User: The target is an iron-sulfur cluster biosynthesis family protein from Bacillaceae.

Target sequence: MYIEWTERAADKIADKIQGQEGFLQLKYDTDGCGCVVSGVTALWLVNELDEGNERVETNGISLYVEKSKMIFLDEVMKIDFVPEANSFQLKSPNQILNPRMSYFNKI

Starting nanobody, numbered sequentially along its chain: QLQLVESGGGLVQAGGSLRLSCTASGSVDDMGWFRQGPGKEREFVAYIAWSNGKTYYADSVKGRFTISRDNAKNTLYLQMNSLKSEDTAVYYCAATPSRTGFLYSVWGKGTRVTVSS

Modelled complex:
């Protein structure tokens, strides 16, 4: 799995973190639904990871993904930032996985 | 124990330049510069990615500051040009220890930059 940050997304995520220590996850959140196709991706800053997380190759900040959720994602993805919406966007060559992806500080 | 040591801070006139250095005592992945101005929260300045050496900047410093890394010397640099009074801050080096992904868990003591009019 490879995830590319666009320049503006990389700048924006670094600004949002503001040097807080932690692990950055691409979270596939199924809470509130239980339906696999209705999971929502988000960026989470957490102070702790369990063994189910894997570090993913990127062109920018280190990123973790839950191994059990990788089947709901694509092998190559891009994270962009949309200034008008003040939100991230997750996409691949095949689809837009989340057109409005939020960042949450879970520390 | 991993340590970061900054140098190169000082007093400079507006429009001037400074070069900051940060040497790591051990293996690090992501490295970056952060700053805290008087009465302000700490803010992101620039970082360099571990995987391919790509550089990223806060909007407020783009075109004026250049981050670089010498892997052989395990040293991070910040070239600051066209300095403004709002660049006055304590500048901190921060790093992610290699293979941990624990972002910015190691910090230097900081180096003071004062830009006078």
């Amino acid at each position: 799995m490879y995830i590319e940050w666009t320049e503006r997304a990389a700048d924006k995520i670094a600004d949002k973190i503001q040097g807080q220590e932690g692990f950055l996850q691409l979270k596939y959140d199924t809470d509130g639904c239980g339906c696999v196709v209705s999971g929502v991706t988000a960026l989470w800053l957490v102070n702790e990871l369990d063994e189910g997380n894997e570090r993913v190759e990127t062109n920018g900040i280190s990123l973790y993904v839950e191994k059990s959720k990788m089947i709901f994602l694509d092998e190559v993805m891009k994270i962009d930032f949309v200034p008008e919406a003040n939100s991230f966007q997750l996409k691949s060559p095949n689809q837009i996985l989340n057109p409005r992806m939020s960042y949450f500080n879970k520390i | 124990q991993l340590q970061l040591v900054e140098s190169g801070g000082g007093l400079v006139q507006a429009g001037g330049s400074l070069r900051l250095s940060c040497t790591a005592s051990g293996s690090v992945d992501d490295m970056g510069w952060f700053r805290q101005g008087p009465g302000k929260e700490r803010e992101f300045v620039a970082y360099i990615a571990w995987s391919n050496g790509k550089t990223y900047y806060a909007d407020s410093v783009k075109g004026r500051f250049t981050i670089s890394r010498d892997n052989a010397k395990n040293t991070l640099y910040l070239q600051m040009n066209s300095l403004k009074s709002e660049d006055t801050a304590v500048y901190y080096c921060a790093a992610t220890p290699s293979r941990t992904g624990f972002l910015y868990s190691v910090w230097g003591k900081g180096t003071r930059v004062t830009v006078s009019s």

Expert: All structures here, and all verdicts on whether a mutation strengthens, weakens or preserves binding, are computed rather than measured.

User: What does p.Tyr104Phe do to the binder?

Expert: It is predicted to be harmful. Binder Tyr104 rests against target Gly19, and with phenylalanine there is no reliable model of the complex. Only a hydroxyl is removed, and the original contact does not explain why that matters. The starting nanobody remains the working design.

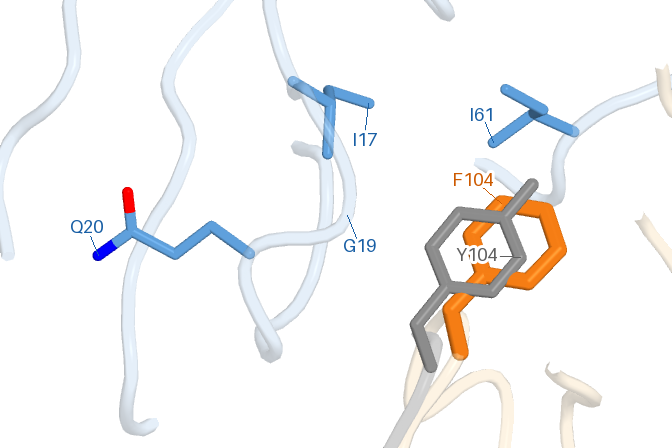
Binder p.Tyr104Phe, with the old side chain in gray, the new one in orange, and target Ile17, Gly19, Gln20 and Ile61 in blue. Each close-up shows one of several predicted models, with close polar atoms joined by dashes; some don't hold up in repeat predictions, and the text doesn't count them.

User: What about p.Asp29Glu, p.Tyr56Asn and p.Tyr104Leu together?

Expert: The combination is predicted to be harmful. In the working design, Asp29 forms a salt bridge with target Arg55, Tyr56 touches target Ala10 and hydrogen-bonds to the Asn59 backbone, and Tyr104 meets target Gly19. The variant cannot be placed with confidence, and no single mutation can be blamed.

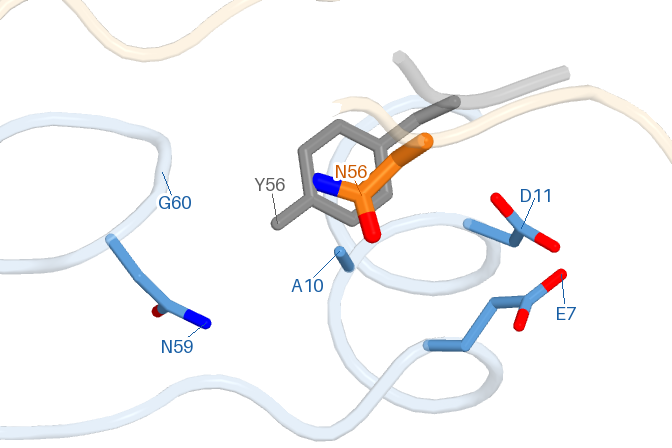
Binder p.Tyr56Asn beside target Glu7, Ala10, Asp11 and Asn59.

User: How does a design with p.Asp30Phe and p.Tyr47Arg fare?

Expert: This pair is expected to be harmful. Binder Asp30 hydrogen-bonds to target Ser62, while binder Tyr47 lies against target Ala14 and Ile61 and bonds to the latter's backbone. The new arrangement is uncertain, but phenylalanine cannot supply aspartate's hydrogen bonds, and arginine may suit that nonpolar patch poorly.

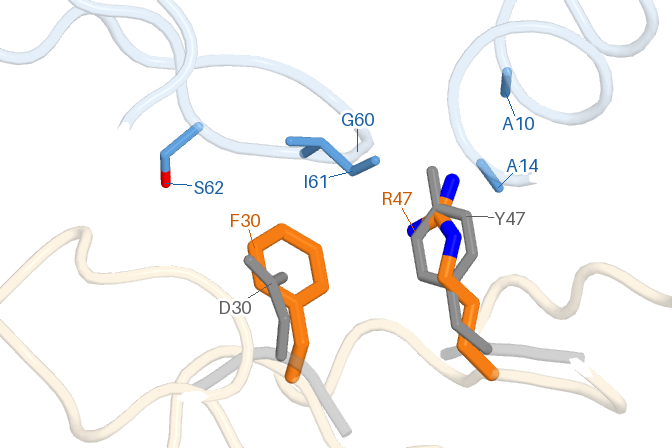
Binder p.Tyr47Arg and p.Asp30Phe with target Ala14, Ile61 and Ser62.

User: And p.Leu103Gln?

Expert: The prediction is that it is harmful. Binder Leu103 sits against target Gly22 and Ile61, with a backbone-to-backbone hydrogen bond to Gly22. No dependable pose emerges for the variant. Glutamine could in principle keep that bond, so its polar side chain is the likelier problem.

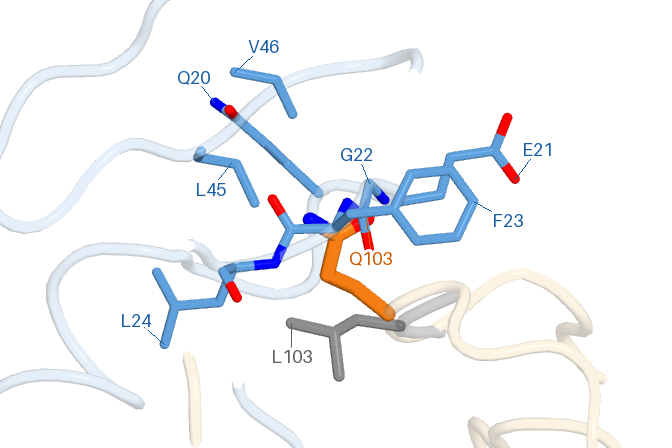
Binder p.Leu103Gln overlaid on the earlier pose, near target Gly22, Phe23, Leu24 and Leu45.

User: What happens with p.Asp30Glu and p.Phe102Arg?

Expert: Together they are predicted to be very helpful, and both enter the working design. Binder Glu30 keeps the hydrogen bonds to target Ser62 and also reaches Ile61. Binder Arg102 lies along target Glu21, Gly22 and Phe23 as phenylalanine does, adding a salt bridge to Glu21 and hydrogen bonds to Asn47. Its long stem seems to preserve the packing while its charged tip finds polar partners, though the gain belongs to the pair.

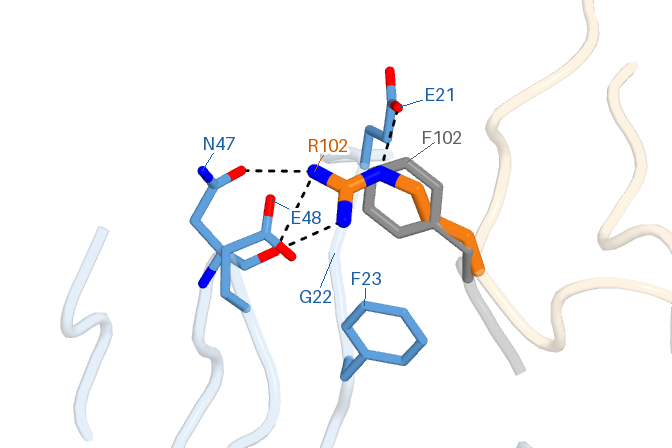
Binder p.Phe102Arg with target Glu21, Gly22, Phe23 and Asn47.

User: What is the effect of p.Tyr56Met?

Expert: It is predicted to be very harmful. Binder Tyr56 covers Glu7, Ala10 and Asp11 on the target helix and hydrogen-bonds to the backbone of target Asn59. The methionine design has no trustworthy pose; a flexible chain may be a poor substitute for the broad ring.

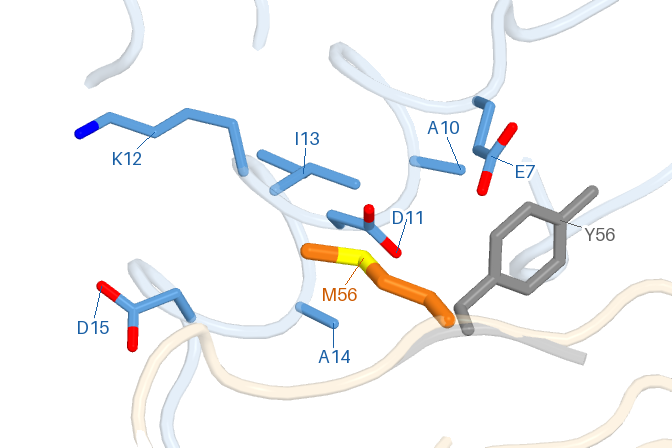
Binder p.Tyr56Met superimposed on the earlier pose, beside target Glu7, Ala10 and Asp11.

User: Suppose the design carries p.Tyr47Phe, p.Asn52Leu and p.Tyr56Arg.

Expert: That set is computed to be very harmful. Binder Phe47 loses tyrosine's steady hold on target Ala14 and Ile61, and Leu52 touches target Asn59 without asparagine's hydrogen bond. Binder Arg56 forms a salt bridge with target Asp15 but leaves Glu7, Ala10 and Asn59. The new charge pair apparently cannot offset these losses.

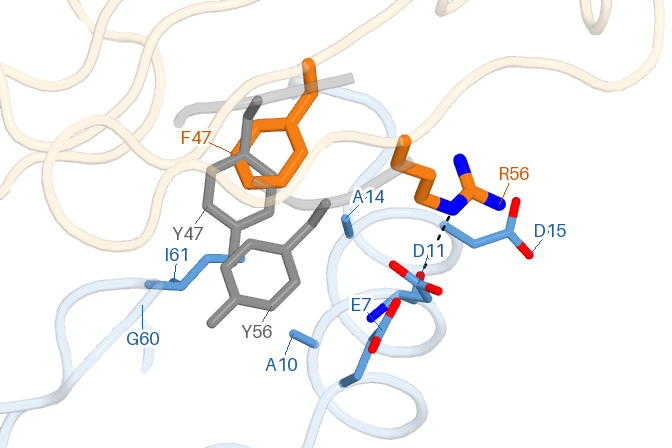
Binder p.Tyr56Arg and p.Tyr47Phe with target Asp11, Ala14, Asp15 and Ile61.

User: How about p.Arg102Asn?

Expert: A strongly harmful effect is predicted. Binder Asn102 touches only target Phe23, giving up the salt bridge to Glu21 and the hydrogen bonds to Asn47. As this is the sole mutation, it suggests that arginine's reach and charge matter here.

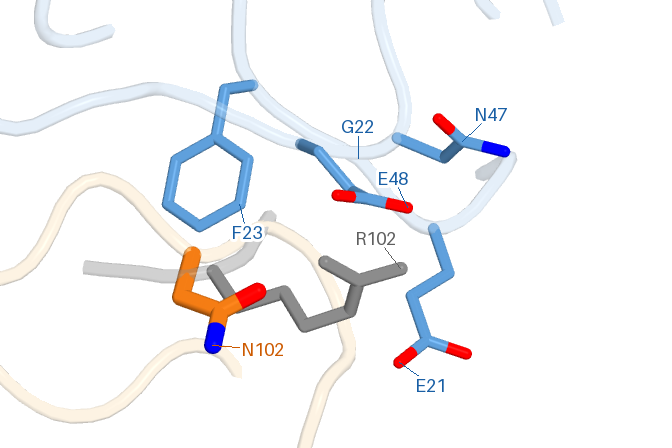
Binder p.Arg102Asn near target Glu21, Phe23 and Asn47.

User: What comes of p.Asp29His, p.Tyr56Phe and p.Tyr104Gln?

Expert: They are predicted to be very harmful as a group. The binder loses the negative charge facing target Arg55, the hydroxyl near target Asn59, and the ring lying against target Ile17 and Gly19. Any of these could contribute, and the variant's placement is too uncertain to show what replaces them.

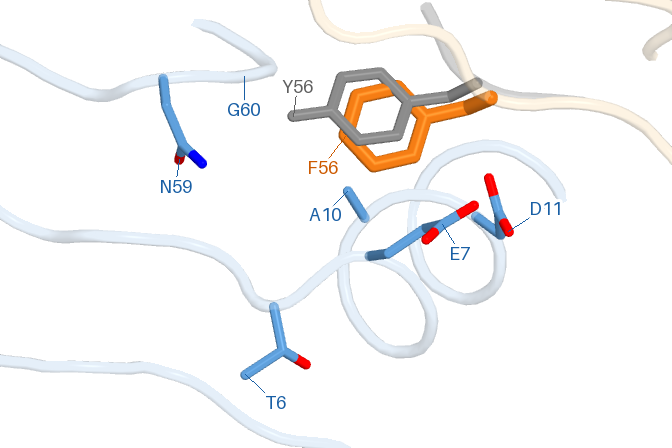
Binder p.Tyr56Phe overlaid on the earlier pose, with target Glu7, Ala10, Asp11 and Asn59.

User: And p.Tyr56Leu with p.Arg102Thr?

Expert: The predictions rate this pair very harmful. No reliable complex is modelled. Leucine lacks the ring that binder Tyr56 lays on the target helix, and threonine is uncharged and probably too short to span target Glu21 and Asn47 as arginine does.

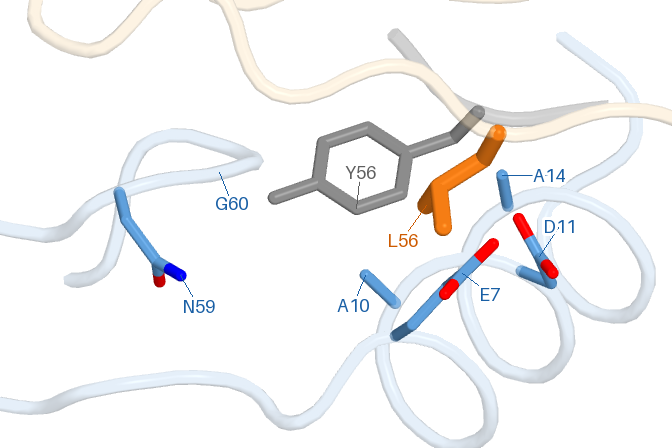
Binder p.Tyr56Leu placed on the earlier pose, near target Ala10, Asp11, Ala14 and Asn59.

User: What do p.Ser51Lys, p.Lys54Pro and p.Tyr56Leu do?

Expert: They are expected to be very harmful. Binder Ser51 and Lys54 only graze target Thr58 and Asn59, respectively; in the variant, Lys51 finds no stable partner and Pro54 meets target Ala10. Binder Leu56 touches target Ala14 in place of tyrosine's partners, while binder Phe44 loses target Ala14 and Asp15. Disturbed packing along the helix may explain the result.

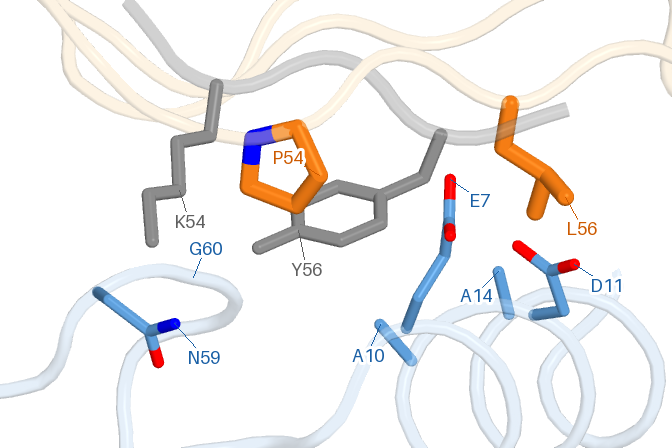
Binder p.Tyr56Leu and p.Lys54Pro with target Ala10, Ala14 and Asn59.

User: How does p.Tyr104Trp compare?

Expert: It is predicted to be helpful and joins the working design. Binder Trp104 stays on target Gly19, while contact with target Ile17 passes to binder Leu103, and binder Tyr56 gains a hydrogen bond to target Asn59. Glycine leaves the loop backbone exposed, which may suit a broad ring bearing a polar group, but the contacts do not clearly explain the gain.

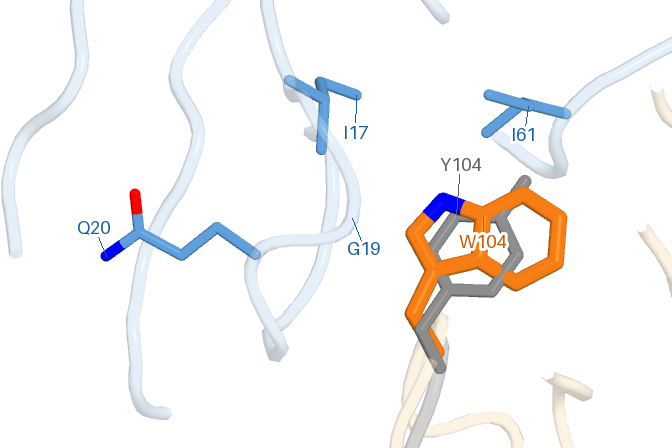
Binder p.Tyr104Trp beside target Ile17, Gly19 and Gln20.

User: What about p.Tyr47Asp?

Expert: This one is predicted to be very harmful. Binder Asp47 keeps neither tyrosine's packing against target Ala14 and Ile61 nor its bond to the Ile61 backbone. Binder Glu30 also loses its hydrogen bonds to target Ser62. A short, charged side chain probably leaves this nonpolar patch uncovered.

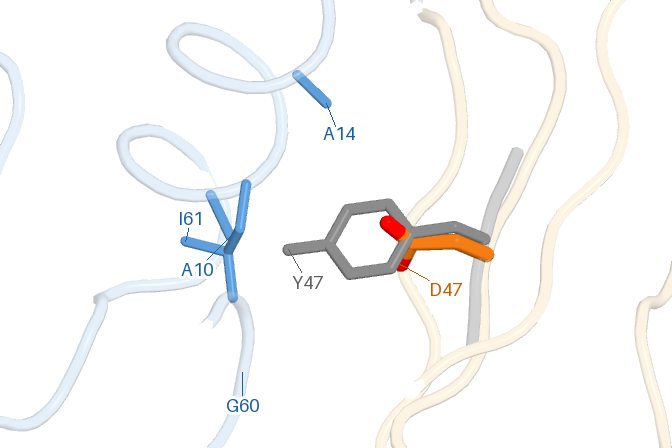
Binder p.Tyr47Asp with target Ala10, Ala14, Gly60 and Ile61.

User: What if the design has p.Ala49Val, p.Asn52Ser and p.Leu103Phe?

Expert: The computed effect is harmful. Binder Val49 touches target Gly60 as alanine does, but Ser52 drops the hydrogen bond to the target's Asn59 backbone. Binder Phe103 keeps leucine's contacts and adds packing with target Gly22, Phe23, Leu24 and Leu45. Either the extra bulk fits poorly or losses elsewhere outweigh it; this design cannot distinguish the two.

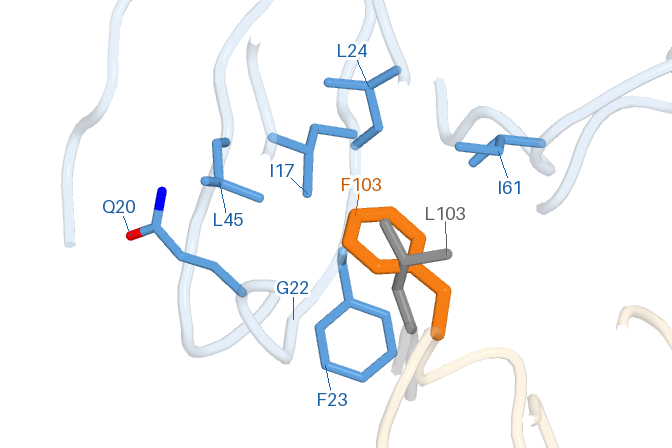
Binder p.Leu103Phe among target Ile17, Phe23, Leu24, Leu45 and Ile61.

User: And p.Gly101Asp, p.Arg102Ser and p.Ser105His?

Expert: These are predicted to be very harmful together. Binder position 101 only brushes the target in either form. Binder Ser102 and His105 both hydrogen-bond to target Glu21, but arginine's salt bridge and its bonds to target Asn47 disappear. Neutral hydrogen bonds may be an inadequate replacement, particularly with an aspartate added near an acidic loop.

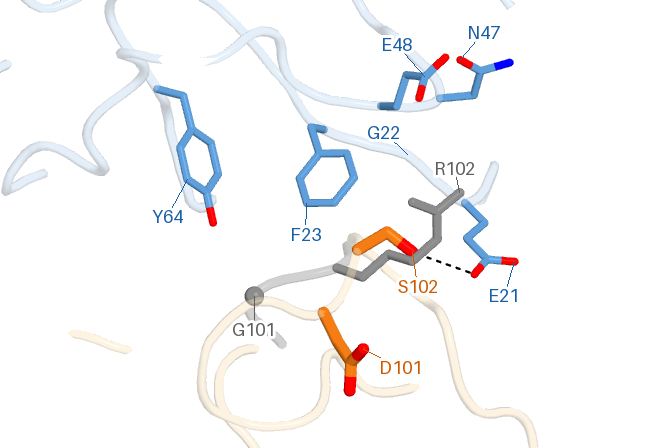
Binder p.Arg102Ser and p.Gly101Asp with target Glu21, Phe23, Asn47 and Tyr64.

User: What results from p.Ala49Ile, p.Lys54Asn and p.Thr100Ser?

Expert: The set is predicted to be helpful, and the working design takes all three. Binder Ile49 keeps the contact with target Gly60, and Asn54 hydrogen-bonds to the backbone of target Asn59, a residue that lysine only grazes. Binder position 100 stays marginal. Binder Tyr47 and Tyr56 gain helix contacts at target Ala10 and Asp11, while giving up packing on Ile61 and bonds to Asn59, respectively. This redistribution may underlie the gain, but no mutation can be credited alone.

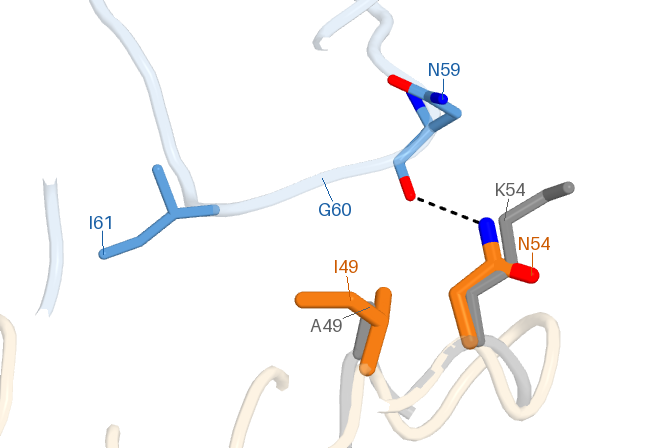
Binder p.Ala49Ile and p.Lys54Asn beside target Asn59, Gly60 and Ile61.

User: What does p.Leu103Arg do?

Expert: It is predicted to be very harmful. Binder Arg103 keeps the backbone bond to target Gly22 and adds bonds to the Gln18 and Gln20 backbones, but leaves Ile61. The nanobody shifts, and its Glu30 loses target Ile61 and Ser62. As with glutamine, a polar side chain seems ill suited here.

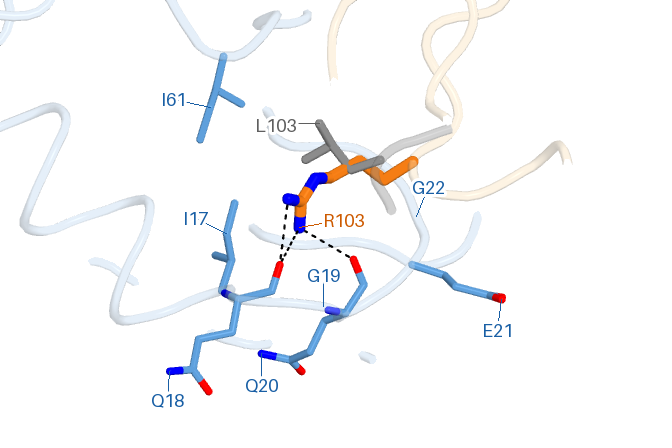
Binder p.Leu103Arg with target Gln18, Gln20, Gly22 and Ile61.

User: Which design is best overall?

Expert: The one carrying p.Asp30Glu, p.Ala49Ile, p.Lys54Asn, p.Thr100Ser, p.Phe102Arg and p.Tyr104Trp. It is predicted to bind far better than the starting nanobody, with a confidently modelled interface.

Its sequence: QLQLVESGGGLVQAGGSLRLSCTASGSVDEMGWFRQGPGKEREFVAYIIWSNGNTYYADSVKGRFTISRDNAKNTLYLQMNSLKSEDTAVYYCAATPSRSGRLWSVWGKGTRVTVSS

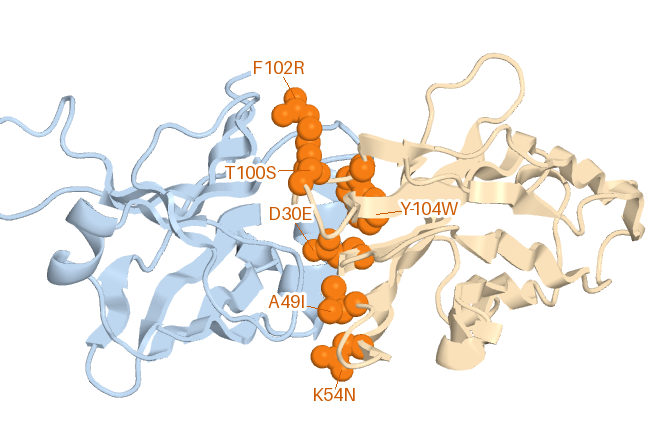
The whole complex, with the target in pale blue, the binder in pale orange, and side chains that differ from the start as orange spheres.

User: What does this target want from a binder?

Expert: The predictions favor tyrosines at binder positions 47 and 56, against the target helix around Ala10, and arginine at 102, bridging target Glu21 and Asn47. They prefer a moderately sized nonpolar residue, leucine, at binder 103 beside target Ile61, and a large aromatic at 104 over target Gly19, with tryptophan ahead of tyrosine and phenylalanine behind.

With support only from combined mutations, they also favor acidic binder residues at 29 and 30, facing target Arg55 and Ser62, isoleucine at 49 against target Gly60, and asparagines at 52 and 54 to bond with the target's Asn59 backbone.

They argue against replacing either tyrosine, shortening Arg102, or putting a polar or charged side chain at 103, even where the change creates new contacts.